# Mutating a nanobody against a firefly 3'-5' exonuclease

The target, a Lampyridae 3'-5' exonuclease or one domain of it: MEKMKLRSSGPLEPKKIKKEVVDVKTLPFLKYRGKVEYYNNSIDCAISCDKLLQLANKTSEDFVLGFDMEWPFSFQTGSGKTALIQIAPNLNTCYLYHVSTLTKIPVVLYELLSHSKVKIVGVNIKNDIHKLSRDFPGIDSLRIVNNCIDLRPMARSAEQALSSYSMEKLVNHFLNMQINKSKNVRNSKWDVVPLSKEQIEYAATDAYASLKLYLHLKDLQVDVKDEFIN

The starting nanobody: QVQLQESGGGLVQAGGSLRLSCAASGSIFDDNTMGWYRQAPGKQRELVAAIYSSGYKRYANSVKGRFTISRDNAANTVYLQMNSLKPEDTAVYYCNVRLFLSAIDNYEYWGQGTQVTVSS

Predicted starting complex, target first:
Amino acid sequence: MEKMKLRSSGPLEPKKIKKEVVDVKTLPFLKYRGKVEYYNNSIDCAISCDKLLQLANKTSEDFVLGFDMEWPFSFQTGSGKTALIQIAPNLNTCYLYHVSTLTKIPVVLYELLSHSKVKIVGVNIKNDIHKLSRDFPGIDSLRIVNNCIDLRPMARSAEQALSSYSMEKLVNHFLNMQINKSKNVRNSKWDVVPLSKEQIEYAATDAYASLKLYLHLKDLQVDVKDEFIN
Amino acid sequence: QVQLQESGGGLVQAGGSLRLSCAASGSIFDDNTMGWYRQAPGKQRELVAAIYSSGYKRYANSVKGRFTISRDNAANTVYLQMNSLKPEDTAVYYCNVRLFLSAIDNYEYWGQGTQVTVSS
């Protein structure tokens, strides 16, 4: 059995791919069906993050995590404190850290996000990290933003003609799926413990989608080399 | 562990057709790419066609319009329909499968190769 690292031979050469017009509503929904580990107290979050940190310490390659955050919003008080942090270390496992009742983020979670082997991926992810630093003491966002990979530049290199580079559009174009846009869940009370089944599925799907998009975009780079040569 | 079983190669006259197939067995991730590469004597191995689990397809320019890649996801099998074959298509054709679960859990497998010979 041979195991080979995916290689990039240079910048991805943009090529306009003629794609048949497809009504998005006919696409299957992207739904996370793997294991969800939901933790809502400091000790359980720390134990879980320590396991991920130990994996990061063992790898010789970048440990890429799908990442997202949720917080409550009201027109009267604006954006609330970060309530949920979602981490997908692989396509079969998603961790939900429901941190709304914590005054401090567990130190091991900060160490994980700032670890030299860790990358975190998402859309507009640096803004999330800046918010996390505003919401909790002891977080140096500069240590974490160097680990951020924004999906938008990666997607733009693969396809320059998209009308936007929102998560929804990326899932539509690159995965041939649609995402659930339910306003009831998106605008729900993320700070109320415990999360509902619908909130858990929504939140896990977002982190999963970030990782899935990253892996598919990286895999596309392998084959584009041969088109460039010809 | 994944094992690849290729079939469908052989000798054919120019202008003829062949259909290659490759069945993957073992621990197959839902997120994968299947494809065909070829290597002619004295040349480097080159991509012929790839099909992604999302359904995207890519072809080398030299085979566009003549070759068609397809897959059966339930059977984890990839096919290459090769029409209008030319002597320049003579090569060993290799099945390739890339599986990915994470950035660090990703794997690439190669078949043993099947000879395609196109006589004039």

The target site combines helical residues, including H173, F174, K212, H216, D219 and D223, with the N90–N92 loop and a loop and strand spanning T59–V64. All structures here are computed, and each verdict on binding comes from rating those models rather than from measurement.

Numbering is sequential along each chain and follows no antibody scheme. Every mutation is in the nanobody, and the parent is the best design so far.

## D31Q, Y56Q, R98Y and E108R

What follows from changing three charged residues and a tyrosine?

Prediction: This mutant is far less likely to bind, by the model. In the parent, D31 pairs with target K212, R98 pairs with target D219 and D223, and Y56 rests against target H173 and F174. The mutant cannot be placed reliably, perhaps because it gives up both charge pairing and ring packing.

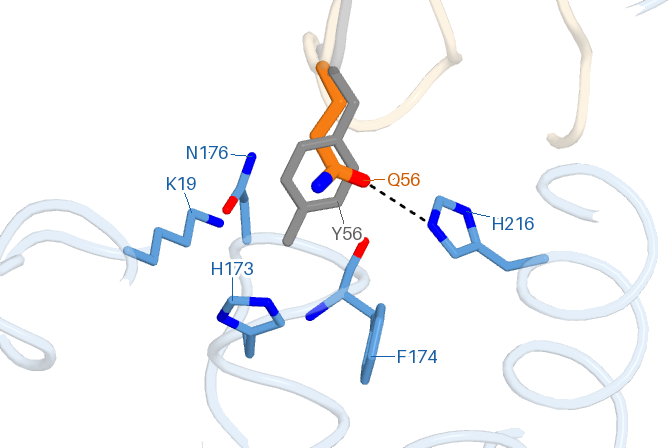
Y56Q near target H173 and F174, with the old side chain gray, the new one orange and target residues blue. These views use one predicted model apiece and draw its polar contacts as dashes; the text follows the consensus of the predictions, so the two can differ.

## D30E, L101Y and I104L

How do two conservative swaps and a CDR3 tyrosine fare?

Prediction: The modelled chance of binding stays about the same, and the parent is kept. Y101 preserves the backbone hydrogen bond to target L91 and adds a hydrogen bond to target N90. L104 extends contact from target E61 to T59 and F63, while position 30 makes no steady contact either way. Extra contacts bring no evident gain here.

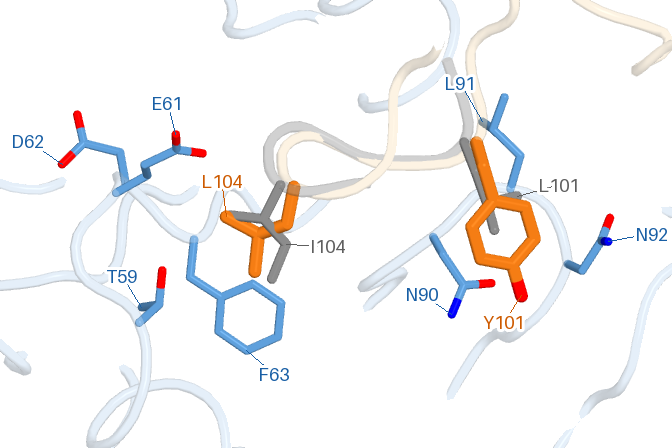
L101Y and I104L beside target N90–N92, T59, E61 and F63.

## Y52K, I104F, D105L and E108D

What happens when a CDR2 lysine accompanies three CDR3 mutations?

Prediction: Binding becomes far less likely in the model, which finds no dependable arrangement. The parent's Y52 lies against target L220 and hydrogen-bonds to target D223, and its I104 touches target E61. Nanobody D105 and E108 have no steady partners. Losing the tyrosine ring is a plausible cause, though it is not isolated.

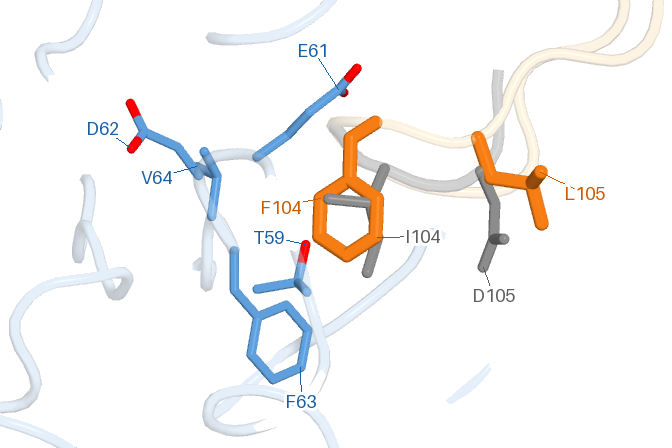
I104F and D105L with target T59 and E61–V64.

## Y56E, R58T, S102N and A103V

What comes of paired mutations in CDR2 and CDR3?

Prediction: The model rates this mutant much less likely to bind and leaves its placement uncertain. In the parent, Y56 meets target H173 and F174, S102 meets target N90, and A103 meets target V64. Y56E and R58T make CDR2 more negative, which may suit the region around target D223 poorly.

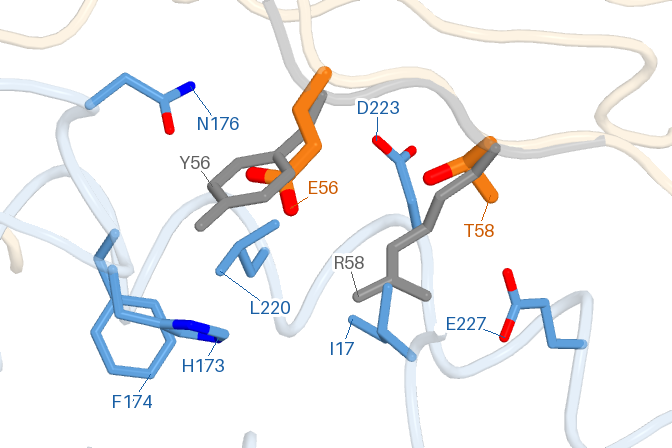
Y56E and R58T, overlaid on the parent's pose, near target H173, F174, L220 and D223.

## Y56H, R98W and F100S

What does redistributing the aromatic side chains do?

Prediction: The computed likelihood of binding drops sharply, and no trustworthy complex emerges. Tryptophan cannot reproduce R98's salt bridges to target D219 and D223. Serine lacks the ring that F100 lays against target L215, H216 and D219, and histidine shrinks position 56. Any of these could contribute.

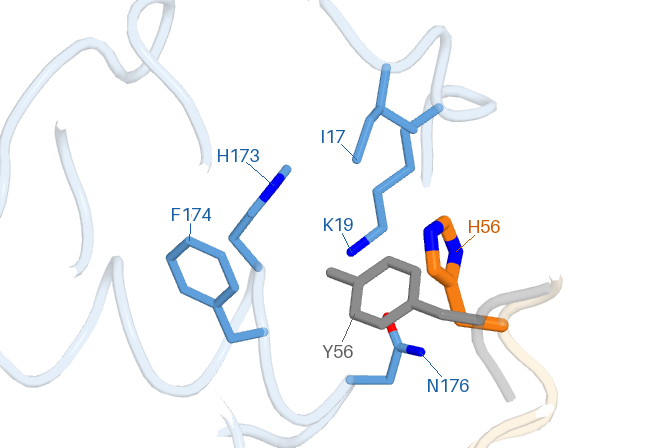
Y56H, superimposed on the parent's pose, beside target H173, F174 and N176.

## D31H, S53D, L101Y and I104L

What if an aspartate moves from CDR1 to CDR2 alongside the earlier CDR3 pair?

Prediction: By the model, this mutant is more likely to bind, and it becomes the parent. Where S53 only grazes target H216, D53 forms a salt bridge with target K212. H31 replaces the old salt bridge to that lysine with a hydrogen bond and reaches target Y208. Y101 and L104 repeat their earlier contacts.

The nanobody shifts, moving Y52's hydrogen bond from target D223 to D219, while T33 loses its bond to target D219. Since the CDR3 pair brings no gain alongside D30E, the new arrangement around target K212 is the likelier explanation.

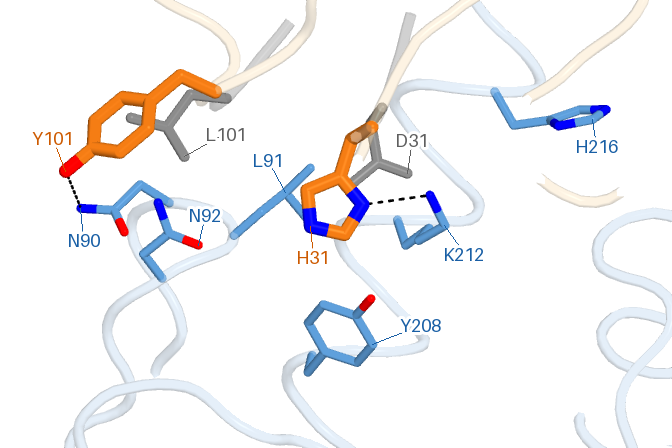
L101Y and D31H with target N90–N92, Y208 and K212.

## H31L, Y56E and L104W

How does the design respond to two hydrophobic replacements and a glutamate?

Prediction: It is far less likely to bind, according to the model. L31 still touches target K212 but cannot hydrogen-bond through its side chain. E56 loses the tyrosine's packing against target H173, F174, H216 and L220, and W104 exchanges target E61 for D62 as the pose shifts. The losses at 31 and 56 may explain the drop.

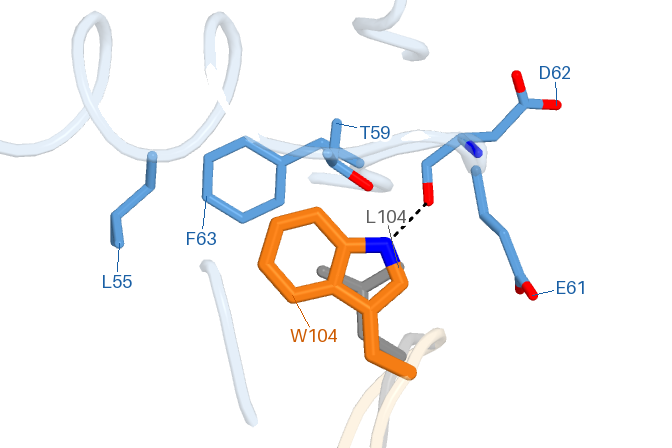
L104W near target T59, E61, D62 and F63.

## H31D, A103S and L104I

What is the effect of two reversions plus a serine?

Prediction: The model finds binding about equally likely, so the parent stands. D31 regains its salt bridge with target K212, I104 loses target T59, and S103 adds hydrogen bonds to the target backbone at D62 and V64. The retained D53 may matter more than H31, although gains and losses could also cancel.

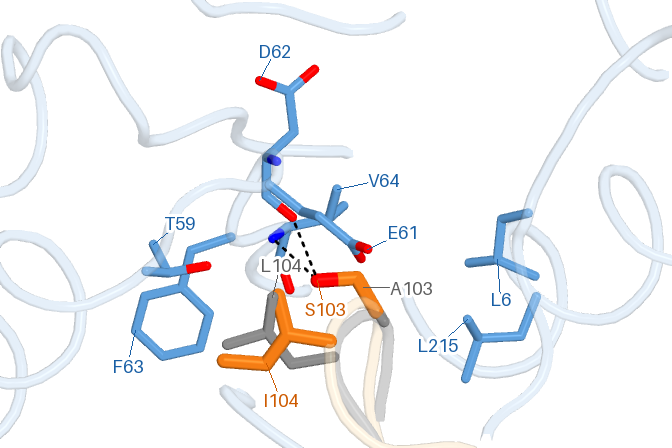
L104I and A103S beside target T59 and E61–V64.

## G55Y, Y59R and L104F

Where do two new rings and an arginine lead?

Prediction: Modelled binding is much less likely, with no reliable docking position. The parent's G55 just brushes target N176, its Y59 has no steady partner, and its L104 meets target T59, E61 and F63. Replacing glycine might strain CDR2, but the contacts do not settle the cause.

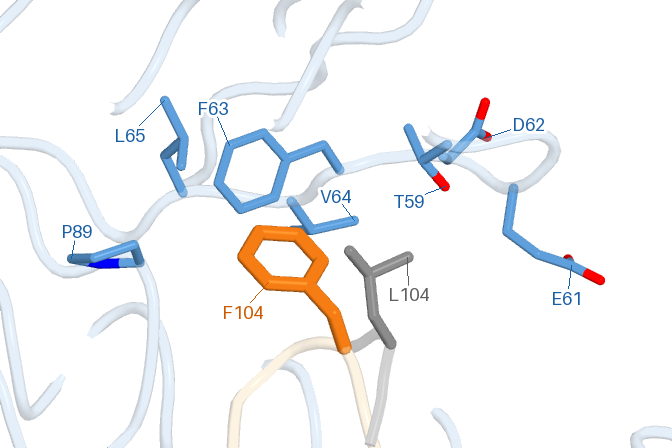
L104F, laid over the parent's pose, with target T59, E61 and F63.

## Y56W, S102G and L104Y

What results from enlarging two side chains and removing another?

Prediction: The model makes this mutant far less likely to bind. In a shifted pose, W56 keeps much of the tyrosine's packing and hydrogen-bonds to the backbone of target H173. However, G102 only skims target N90, and Y104 retains target F63 while losing T59 and E61. A looser CDR3 fit may be responsible.

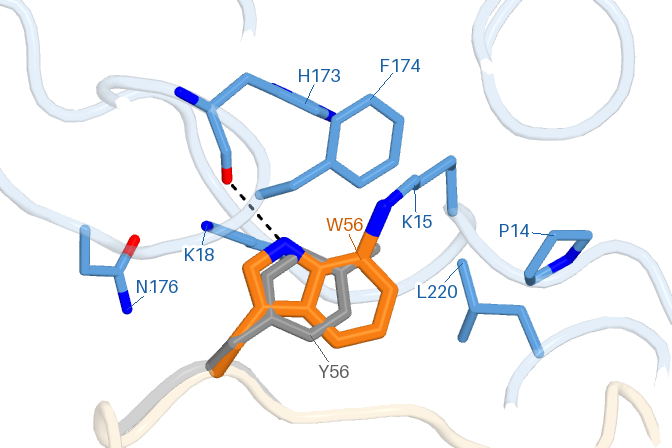
Y56W among target K18, H173, F174, N176 and L220.

## Y52W, D53F and Y101E

How does a more aromatic CDR2 combine with a more acidic CDR3?

Prediction: The chance of binding falls steeply in the model. W52 largely preserves the tyrosine's contacts, but F53 loses the salt bridge to target K212, and E101 keeps only its backbone bond to target L91. The pose shifts, and R58's salt bridge with target D223 also goes. These losses probably add up.

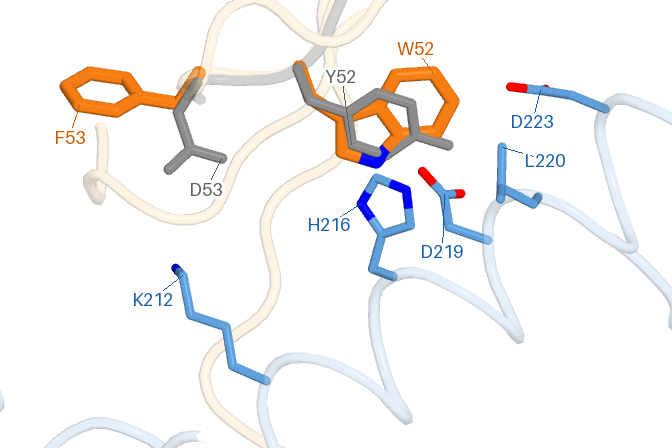
Y52W and D53F facing target K212, H216, D219 and L220.

## S54F, Y56F and L104R

What happens with two phenylalanines in CDR2 and an arginine in CDR3?

Prediction: This mutant is less likely to bind, by the model. F54 keeps touching target L175 but loses hydrogen bonds to target F174 and N176. F56 loses target H173 and F174, while R104 gains a hydrogen bond to target T59 and leaves target F63. The CDR2 hydroxyls may help seat that loop.

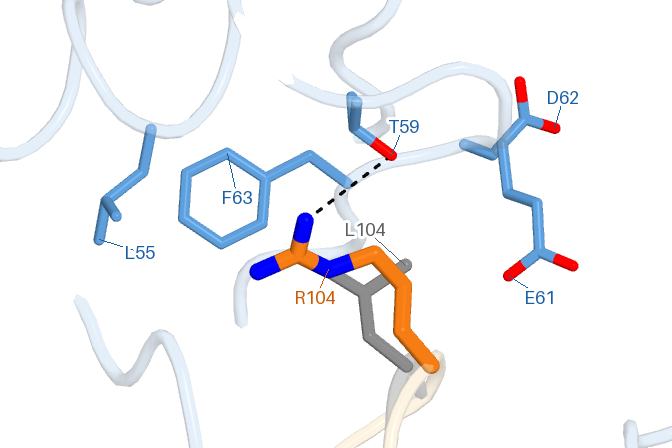
L104R near target T59, E61 and F63.

## T33V, R98K and A103S

What do three chemically modest mutations produce?

Prediction: Binding is more likely in the model, and all three pass into the new parent. The pose shifts, yet K98 keeps the salt bridge to target D219, which V33, like the threonine, scarcely contacts. S103 again hydrogen-bonds to the backbone of target D62 and V64, a good use for a small hydroxyl. Those bonds may help, but A103S also appears in a neutral mutant, so it cannot take sole credit.

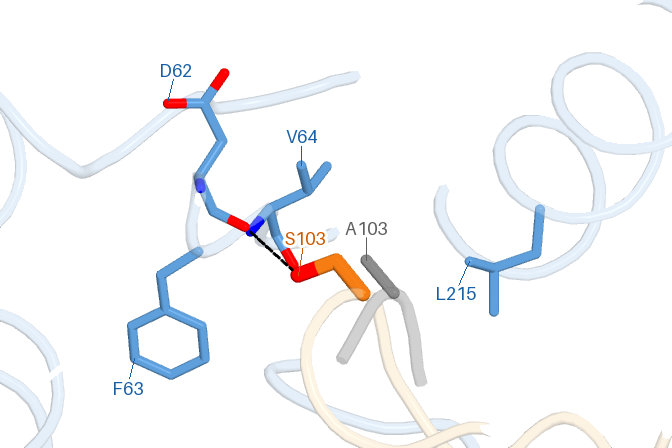
A103S beside target D62, F63 and V64.

## Y56K, R58K, F100Y and Y101F

What follows from two lysines and a relocated hydroxyl?

Prediction: The model judges binding less likely, and the parent is retained. As the pose shifts, K56 loses target H216 and L220 and approaches target K19, a like charge. F101 loses target N90 and N92. These costs apparently outweigh K58's new salt bridge with target D223 and Y100's hydrogen bond to target D219.

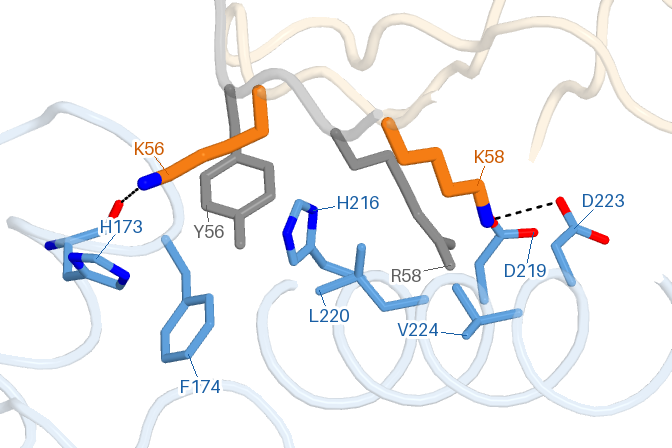
Y56K and R58K with target H173, F174, L220 and D223.

## The resulting design

The best design overall carries D31H, T33V, S53D, R98K, L101Y, A103S and I104L, and is predicted to be more likely to bind than the starting nanobody.

Its sequence: QVQLQESGGGLVQAGGSLRLSCAASGSIFDHNVMGWYRQAPGKQRELVAAIYDSGYKRYANSVKGRFTISRDNAANTVYLQMNSLKPEDTAVYYCNVKLFYSSLDNYEYWGQGTQVTVSS

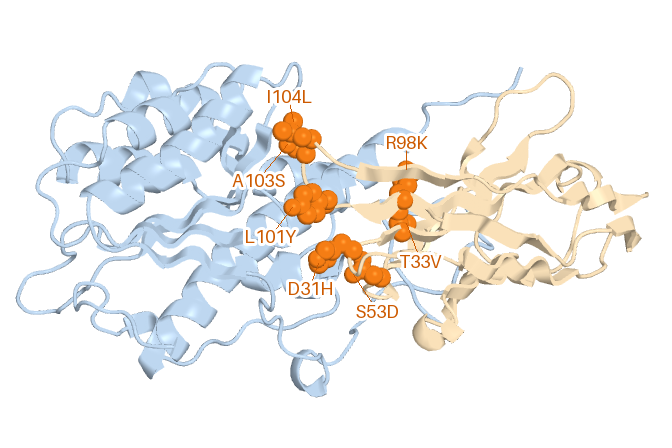
The whole final complex, with the target pale blue, the nanobody pale orange and side chains that differ from the start as orange spheres.

## What this target wants

Because mutations come in groups, preferences at single positions are inferences. The predictions favor complementary charges: nanobody D53, with histidine or aspartate at 31, facing target K212, and lysine or arginine at 98 facing target D219. They also favor nanobody Y52, Y56 and F100 against the target's helices, with framework Y37 and L47 meeting target D223.

In CDR3, the favored design uses Y101 against target N90–N92, serines at 102 and 103 against target N90 and the D62–V64 backbone, and leucine at 104 against target F63, where isoleucine also appears tolerated.

The predictions argue against replacing Y56, putting an aromatic residue at 53, 98 or 104, or stripping the hydroxyl from 54, 101 or 102. Every mutant with such a change is modelled as less likely to bind than its parent.